A histidine flanked by phenylalanines marks this site on the RNA 2',3'-cyclic phosphodiesterase from Alloalcanivorax, the target of a 67-residue minibinder.

Target sequence: MRCFIAVPVSATLAVTLGQVPGPDPGRTVAAADLHLTLAFLGERREAWVRSLWPSLAELAAASRAFALTLPEAGPFPGPGGRFWAARVTPEPALTDLHARLWRVLAAAGVEREPRPFLPHVTLARLARPTRAAPVAGPWQMPVTSLAVHESPPDGGGYRVLREWPLARPRP

Starting binder: MKKPKLLFIFEKDGLWYALSSYEGENYYAASKDEEEAKSPAYFLSLSPEESEKIKKIVNEMMDKYFI

Folding the sequences together gives this model.
């Protein structure tokens, strides 16, 4: 199964992001499928994926919830990109969670990918590349859970295999 | 004079493929050496024809990754 680990977008934020104007899409991401990807696992056996559950549960329980700022939506990964995405300011809490997740994955034998972490929420795959100007936010994104998703080969929605709440934010 | 910004990179069939933003433009390069693929001296030297072939490969991989 093709899997990834992500922070889900809340229903309230999904409605807001669905109203953000953009170029003519080839395919929009459904509200229920909006997410911030932390790690792409690729093709994995289901039993191997489920073997991560104890470590991911421990990671989530050891991580306090926080909020992110999405300053704008625009071409991704940059001007001339083929995706329309809300950008995510890489706050210290997010970069720390991402680093700790990759330590869990490394311990499970996943090779670290060489690409930079460019946090974003994909809104659409565009029919054509765009240099359209970004649409200004800001929007606030709660980070309150960690989830493992399956990406089905035929397209359609992403199936949530498991989700863990993060610990409460500090008062 | 500015440093390029790496936007995407992967290895396939013994080659490193990179997409970099440099001085407001996008550059696609492939090399057996990871650092060379990310280098402005190298990616600026590629012909438009070479760059277009590399761009198609990079775009296919990004389509699989950004799902």
């Amino acid at each position: 199964m093709r899997c990834f680990i992500a922070v889900p977008v809340s229903a309230t934020l999904a409605v807001t992001l669905g109203q953000v104007p953009g170029p003519d899409p080839g395919r929009t991401v459904a509200a229920a499928d909006l997410h911030l990807t932390l790690a792409f696992l690729g093709e994995r056996r289901e039993a191997w994926v489920r073997s991560l559950w104890p470590s991911l549960a421990e990671l989530a329980a050891a991580s306090r919830a926080f909020a992110l700022t999405l300053p704008e939506a625009g071409p991704f990964p940059g001007p001339g990109g083929r995706f329309w995405a809300a950008r995510v300011t890489p706050e210290p809490a997010l970069t720390d969670l991402h680093a700790r997740l990759w330590r869990v994955l490394a311990a499970a034998g996943v090779e670290r990918e060489p690409r930079p972490f460019l946090p974003h929420v994909t809104l659409a795959r565009l029919a054509r590349p765009t240099r359209a100007a970004p649409v200004a936010g800001p929007w606030q994104m709660p980070v309150t859970s960690l989830a493992v998703h399956e990406s089905p080969p035929d397209g359609g929605g992403y199936r949530v295999l498991r989700e863990w709440p993060l610990a409460r934010p500090r008062p | 004079m500015k440093k390029p910004k790496l936007l995407f990179i992967f290895e396939k069939d013994g080659l490193w493929y990179a997409l970099s933003s440099y001085e407001g433009e996008n550059y696609y390069a492939a090399s057996k050496d990871e650092e060379e693929a990310k280098s402005p001296a190298y990616f600026l030297s590629l012909s438009p024809e070479e760059s277009e072939k590399i761009k198609k490969i990079v775009n296919e991989m990004m389509d699989k990754y950004f799902i």

All structures and binding changes here are computed predictions, not laboratory measurements. Each swap alters the binder, starting from the template, the best design so far.

## Met62Glu

Met62, in the binder's third helix, rests against target Pro77. Is Met62Glu deleterious to binding?

No, it is predicted to be advantageous, and this design becomes the template. Glu62 lies against target Phe83, while binder Asn59, Phe66 and Ile67 gain contacts with target Arg82, Pro77 and Thr122, respectively. A polar side chain may be better suited to a spot near that arginine.

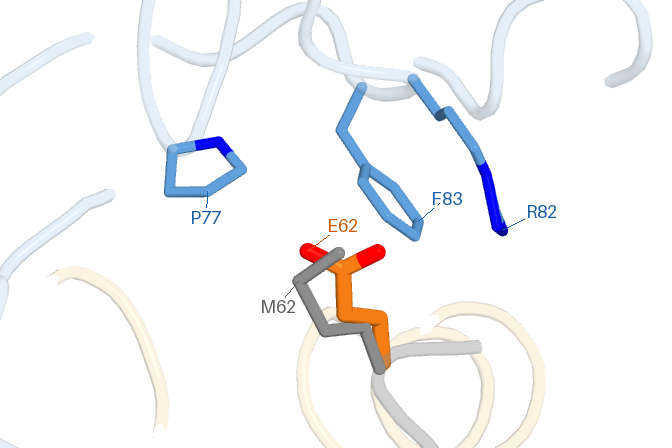
Met62Glu, with the old side chain gray, the new one orange, and target Pro77, Arg82 and Phe83 blue. These views use one predicted model apiece and draw its polar contacts as dashes; the text follows the consensus of the predictions, so the two can differ.

## Trp16Phe

Trp16, in the second strand, touches target Pro114. How does Trp16Phe affect the bound state?

The modelled complex is greatly stabilised, and the swap is kept. Phe16 has no lasting target contact, but binder Glu11 gains a backbone-to-backbone hydrogen bond with target Pro114, and binder Ile9 shifts to target Pro116. The smaller ring may let the first strand settle against this target loop.

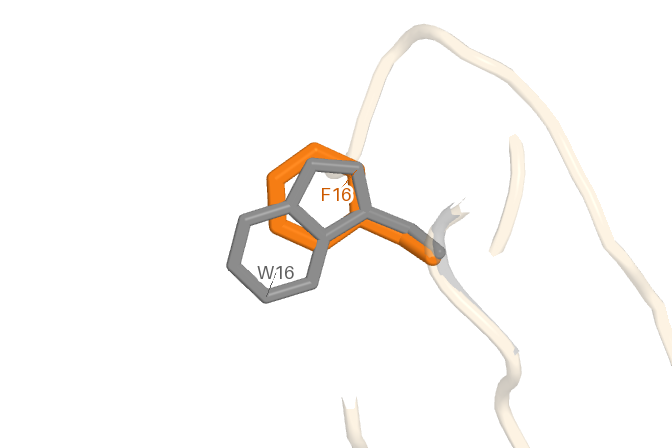
Trp16Phe, with the old binder laid onto the new pose.

## Phe10Lys, Asn26Arg and Asn59Glu

Binder Phe10 touches target Arg115, while Asn26 and Asn59 hydrogen-bond to the target's Pro79 backbone and Arg82, respectively. Would Phe10Lys, Asn26Arg and Asn59Glu together strengthen binding?

No, predicted binding weakens sharply, and the template stands. The binder cannot be placed reliably. New positive charges near target arginines could be responsible, but no swap can be singled out.

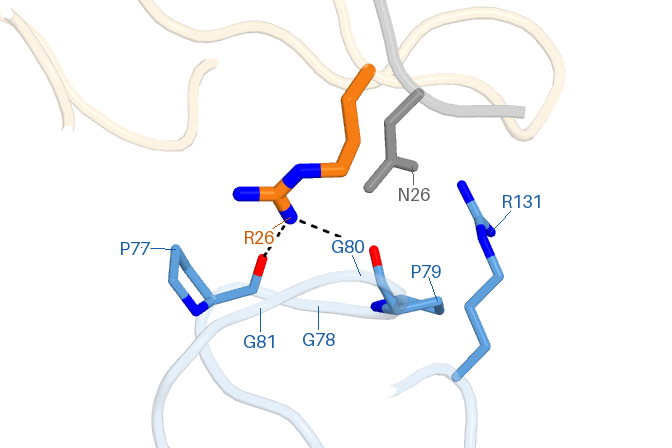
Asn26Arg with target Pro77 through Gly81 and Arg131.

## Ser21Phe

Ser21, in the second strand, makes no consistent target contact. Is Ser21Phe harmful?

No, it is predicted to be neutral and is not kept. Phe21 reaches target Pro79, and binder Glu25 forms a salt bridge with target Arg131, yet these added contacts bring no clear benefit.

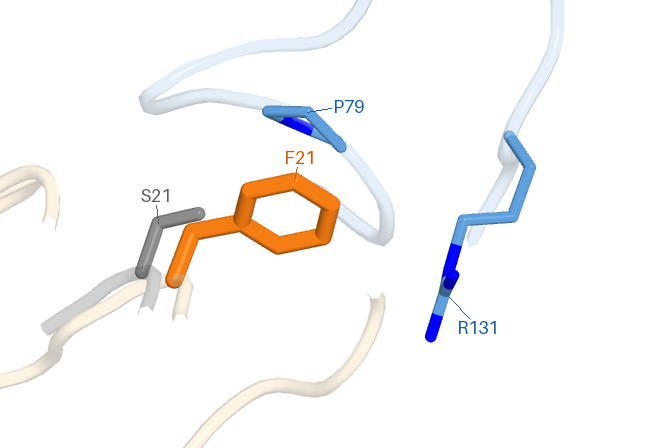
Ser21Phe with target Pro79 and Arg131.

## Ile9His

Ile9, in the first strand, leans on target Pro116. What does Ile9His do to the bound state?

Its computed stability is essentially unaltered, so the template retains isoleucine. Histidine meets the same proline, suggesting that either shape can supply this contact.

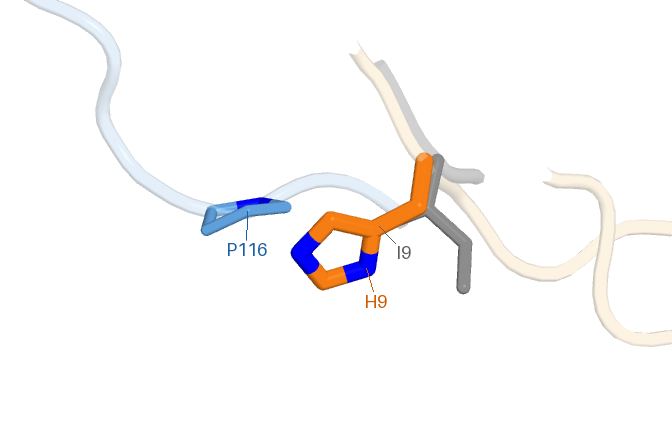
Ile9His with target Pro116.

## Glu11Lys

Glu11 pairs its backbone with that of target Pro114. If the binder carried Glu11Lys, would it bind more strongly?

No, it is expected to bind far more weakly, and Glu11 stays. The hydrogen bond disappears, and binder Ile9 slips back to target Pro114 and Arg115. Lysine has the same backbone, so the cause is probably indirect, perhaps repulsion from that arginine.

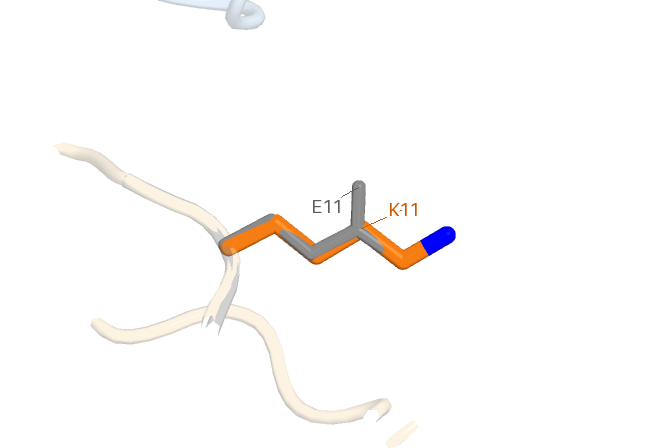
Glu11Lys, with the old binder laid onto the new pose.

## Asn26Leu

Asn26, in the third strand, hydrogen-bonds to the backbone of target Pro79. Is Asn26Leu deleterious?

Yes, severely so in the prediction, and it is dropped. No dependable binding arrangement emerges. Leucine is similar in size but lacks the amide, which suggests that the hydrogen bond matters.

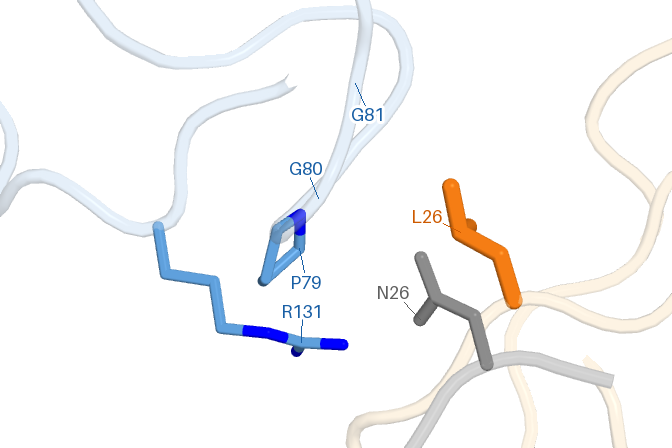
Asn26Leu with target Pro79, Gly80, Gly81 and Arg131.

## Phe8Val, Leu19Met and Ile67Val

Binder Phe8 touches target Pro77 and Arg115, Leu19 grazes that proline, and the terminal Ile67 meets target Phe4, His35 and Phe40. How would you characterise the joint impact of Phe8Val, Leu19Met and Ile67Val?

The modelled bound state is destabilised, so none is kept. Val8 and Met19 both contact target Pro77, but Val8 misses the arginine. Val67 keeps isoleucine's partners and adds a backbone hydrogen bond to target Thr37. The smaller valines may bury less surface, though the three effects cannot be separated.

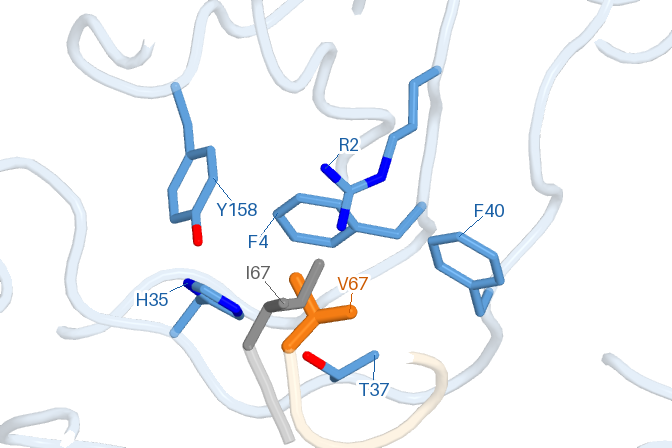
Ile67Val with target Phe4, His35, Thr37 and Phe40.

## Pro4Ala, Asn26Leu and Glu62Gln

In the binder, loop residue Pro4 has no regular partner, Asn26 bonds to target Pro79, and Glu62 now forms a salt bridge with target Arg82. Would Pro4Ala, Asn26Leu and Glu62Gln tighten binding?

No, computed binding is much weaker, and the template is unchanged. Ala4 still lacks a partner, Leu26 rests on target Pro79 and Gly80 without the hydrogen bond, and Gln62 only brushes the target. Binder Glu11 also loses its backbone bond. Given its effect alone, Asn26Leu could account for the decline.

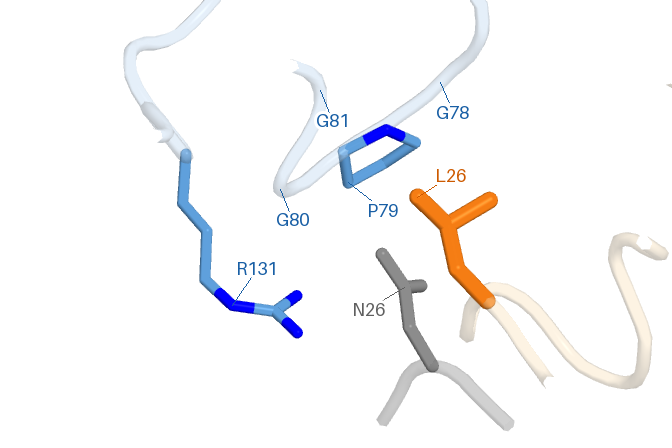
Asn26Leu with target Gly78 through Gly81 and Arg131.

## Phe10Leu, Asp63Ser and Phe66Asn

Binder Phe10 contacts target Arg115, and Asp63 forms salt bridges with target Arg82 and Arg125. Phe66, in the binder's tail, nestles among target Phe76, Pro77, Phe83, Leu118 and His120. Are Phe10Leu, Asp63Ser and Phe66Asn together deleterious?

Yes, the predicted loss is large, and all are discarded. The binder's position becomes uncertain. Removing two rings and a charge plausibly costs both nonpolar packing and attraction to the arginines.

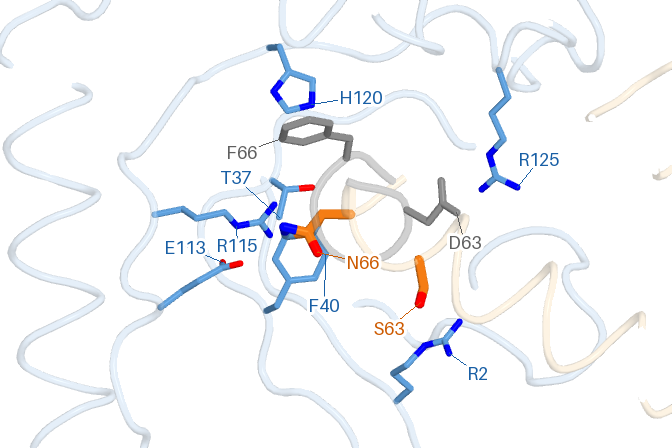
Phe66Asn and Asp63Ser with target Phe40, Arg115, His120 and Arg125.

## Glu62Gln

Glu62 pairs its charge with target Arg82. What is the impact of Glu62Gln alone?

The modelled complex is about as stable as before, and glutamate stays. Gln62 hydrogen-bonds to the arginine and touches target Phe83, so a polar group seems sufficient without the charge.

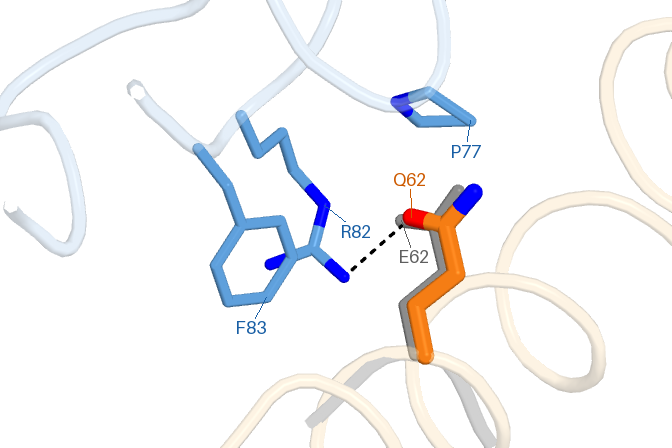
Glu62Gln with target Pro77, Arg82 and Phe83.

## Glu25Phe, Glu62His and Phe66Trp

In the binder, Glu25 skims target Arg131, Glu62 pairs with target Arg82, and Phe66 fills the pocket beside target His120. Would Glu25Phe, Glu62His and Phe66Trp make binding stronger?

No, it is predicted to weaken greatly, and the design is set aside. There is no trustworthy pose to inspect. Tryptophan may crowd the pocket, but losing two acidic side chains could also contribute.

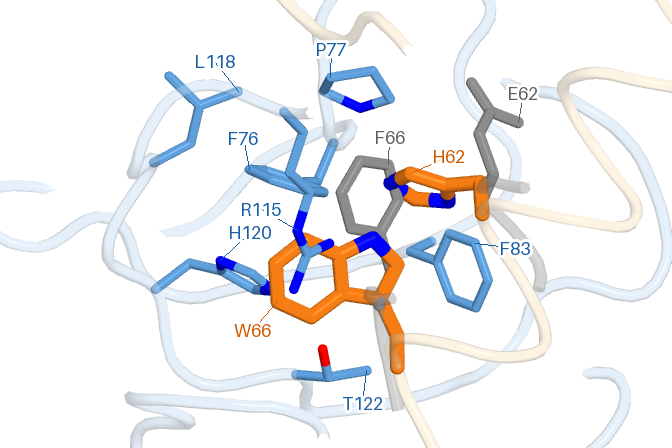
Phe66Trp and Glu62His with target Phe76, Pro77, Phe83 and His120.

## Phe66Met

Besides filling its pocket, Phe66 makes a backbone hydrogen bond to target Thr122. Does Phe66Met harm binding?

Yes, predicted binding suffers heavily, so phenylalanine remains. Met66 keeps that bond and touches target Phe76, Pro77 and Phe83, but loses target Leu118 and His120. A flexible chain apparently cannot span the pocket as a flat ring does.

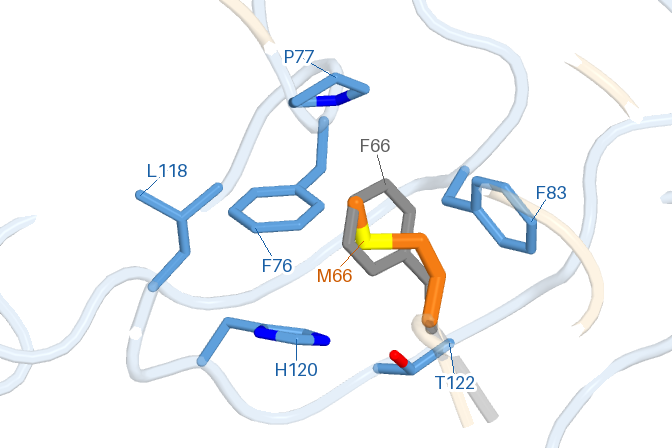
Phe66Met with target Phe76, Pro77, Phe83, Leu118, His120 and Thr122.

## Leu19Gln, Ser21Phe and Ile67Phe

Binder Leu19 grazes target Pro77, Ser21 lacks a steady partner, and Ile67 lies against target Phe4 and Phe40. How do Leu19Gln, Ser21Phe and Ile67Phe affect the bound state?

It is predicted to be stabilised, and all three enter the template. Gln19 still only grazes the proline, Phe21 covers target Pro79, and Phe67 adds packing against target His35 and Tyr158. Binder Glu25 gains a salt bridge to target Arg131. Broader aromatic contact may help, but Ser21Phe alone is neutral, and the credit belongs to the set.

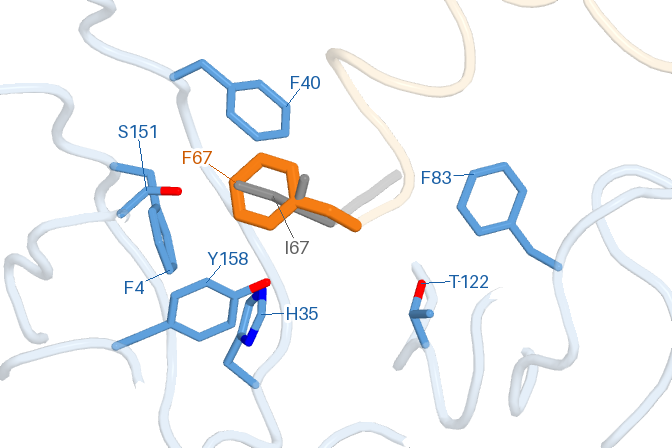
Ile67Phe with target Phe4, His35, Phe40 and Tyr158.

## Asn59Asp, Glu62Lys and Phe66Arg

Binder Asn59 and Glu62 both engage target Arg82, while binder Phe66 occupies the aromatic pocket. With Asn59Asp, Glu62Lys and Phe66Arg, would binding get stronger?

No, computed binding falls steeply, and the template holds. No reliable placement is found. Lysine may repel target Arg82, and burying arginine in a largely nonpolar pocket is probably costly, though neither effect is isolated.

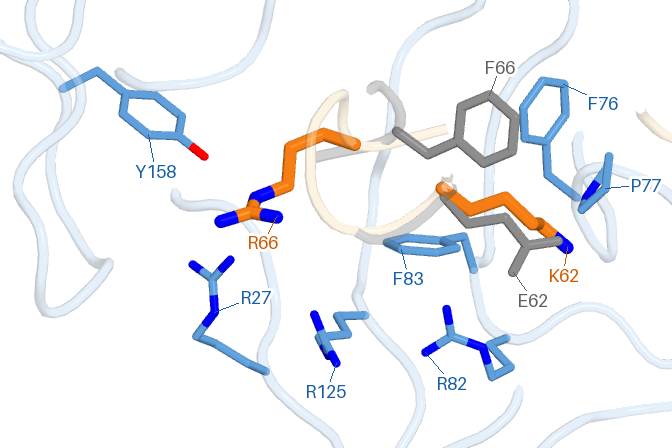
Phe66Arg and Glu62Lys laid onto the template's pose, with target Phe76, Pro77, Arg82 and Phe83.

## Phe67Ile

Phe67 sits against target Phe4, His35, Phe40 and Tyr158. Is the reversal Phe67Ile deleterious?

No, it is neutral in the prediction, and the template keeps Phe67. Ile67 retains only the backbone hydrogen bond to target His35. The contacts do not explain this tolerance, which argues against crediting this ring alone for the earlier gain.

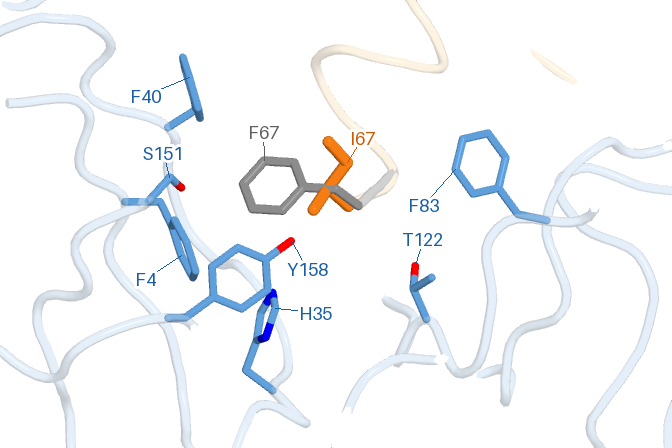
Phe67Ile with target Phe4, His35, Phe40 and Tyr158.

## What the target wants

The best design carries Trp16Phe, Leu19Gln, Ser21Phe, Met62Glu and Ile67Phe. Its interface is confidently modelled, and its predicted binding is far better than the starting binder's.

Final binder: MKKPKLLFIFEKDGLFYAQSFYEGENYYAASKDEEEAKSPAYFLSLSPEESEKIKKIVNEMEDKYFF

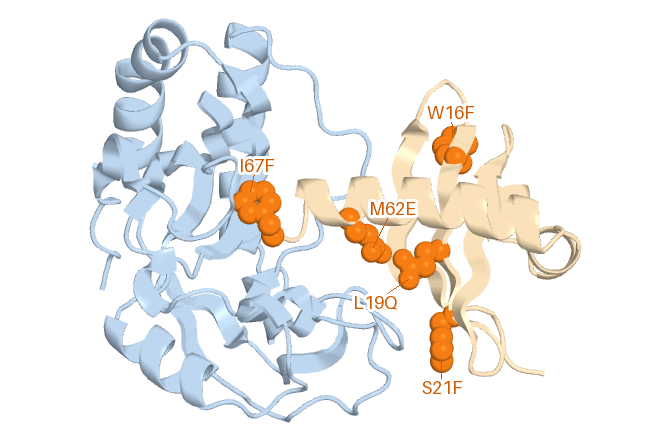
The whole final complex, with the target pale blue, the binder pale orange and the changed side chains as orange spheres.

The predictions favor a binder with phenylalanine at 66, spanning the pocket by target His120, and asparagine at 26, bonded to the backbone of target Pro79. They also favor a first strand seated along target Pro114 to Pro116, with glutamate at binder position 11 and phenylalanine rather than tryptophan nearby at 16. Position 62 suits glutamate or glutamine facing target Arg82.

Binder Phe8, Phe10, Asn59 and Asp63 meet the target's arginines and look worth keeping, although they change only in combinations. Binder Tyr65 also lines the interface but is untested. Positions 9, 21 and 67 tolerate the single swaps tried.

The predictions disfavor methionine at 66, leucine at 26 and lysine at 11, along with every combination tried that replaces the binder's Phe66 or Asn26.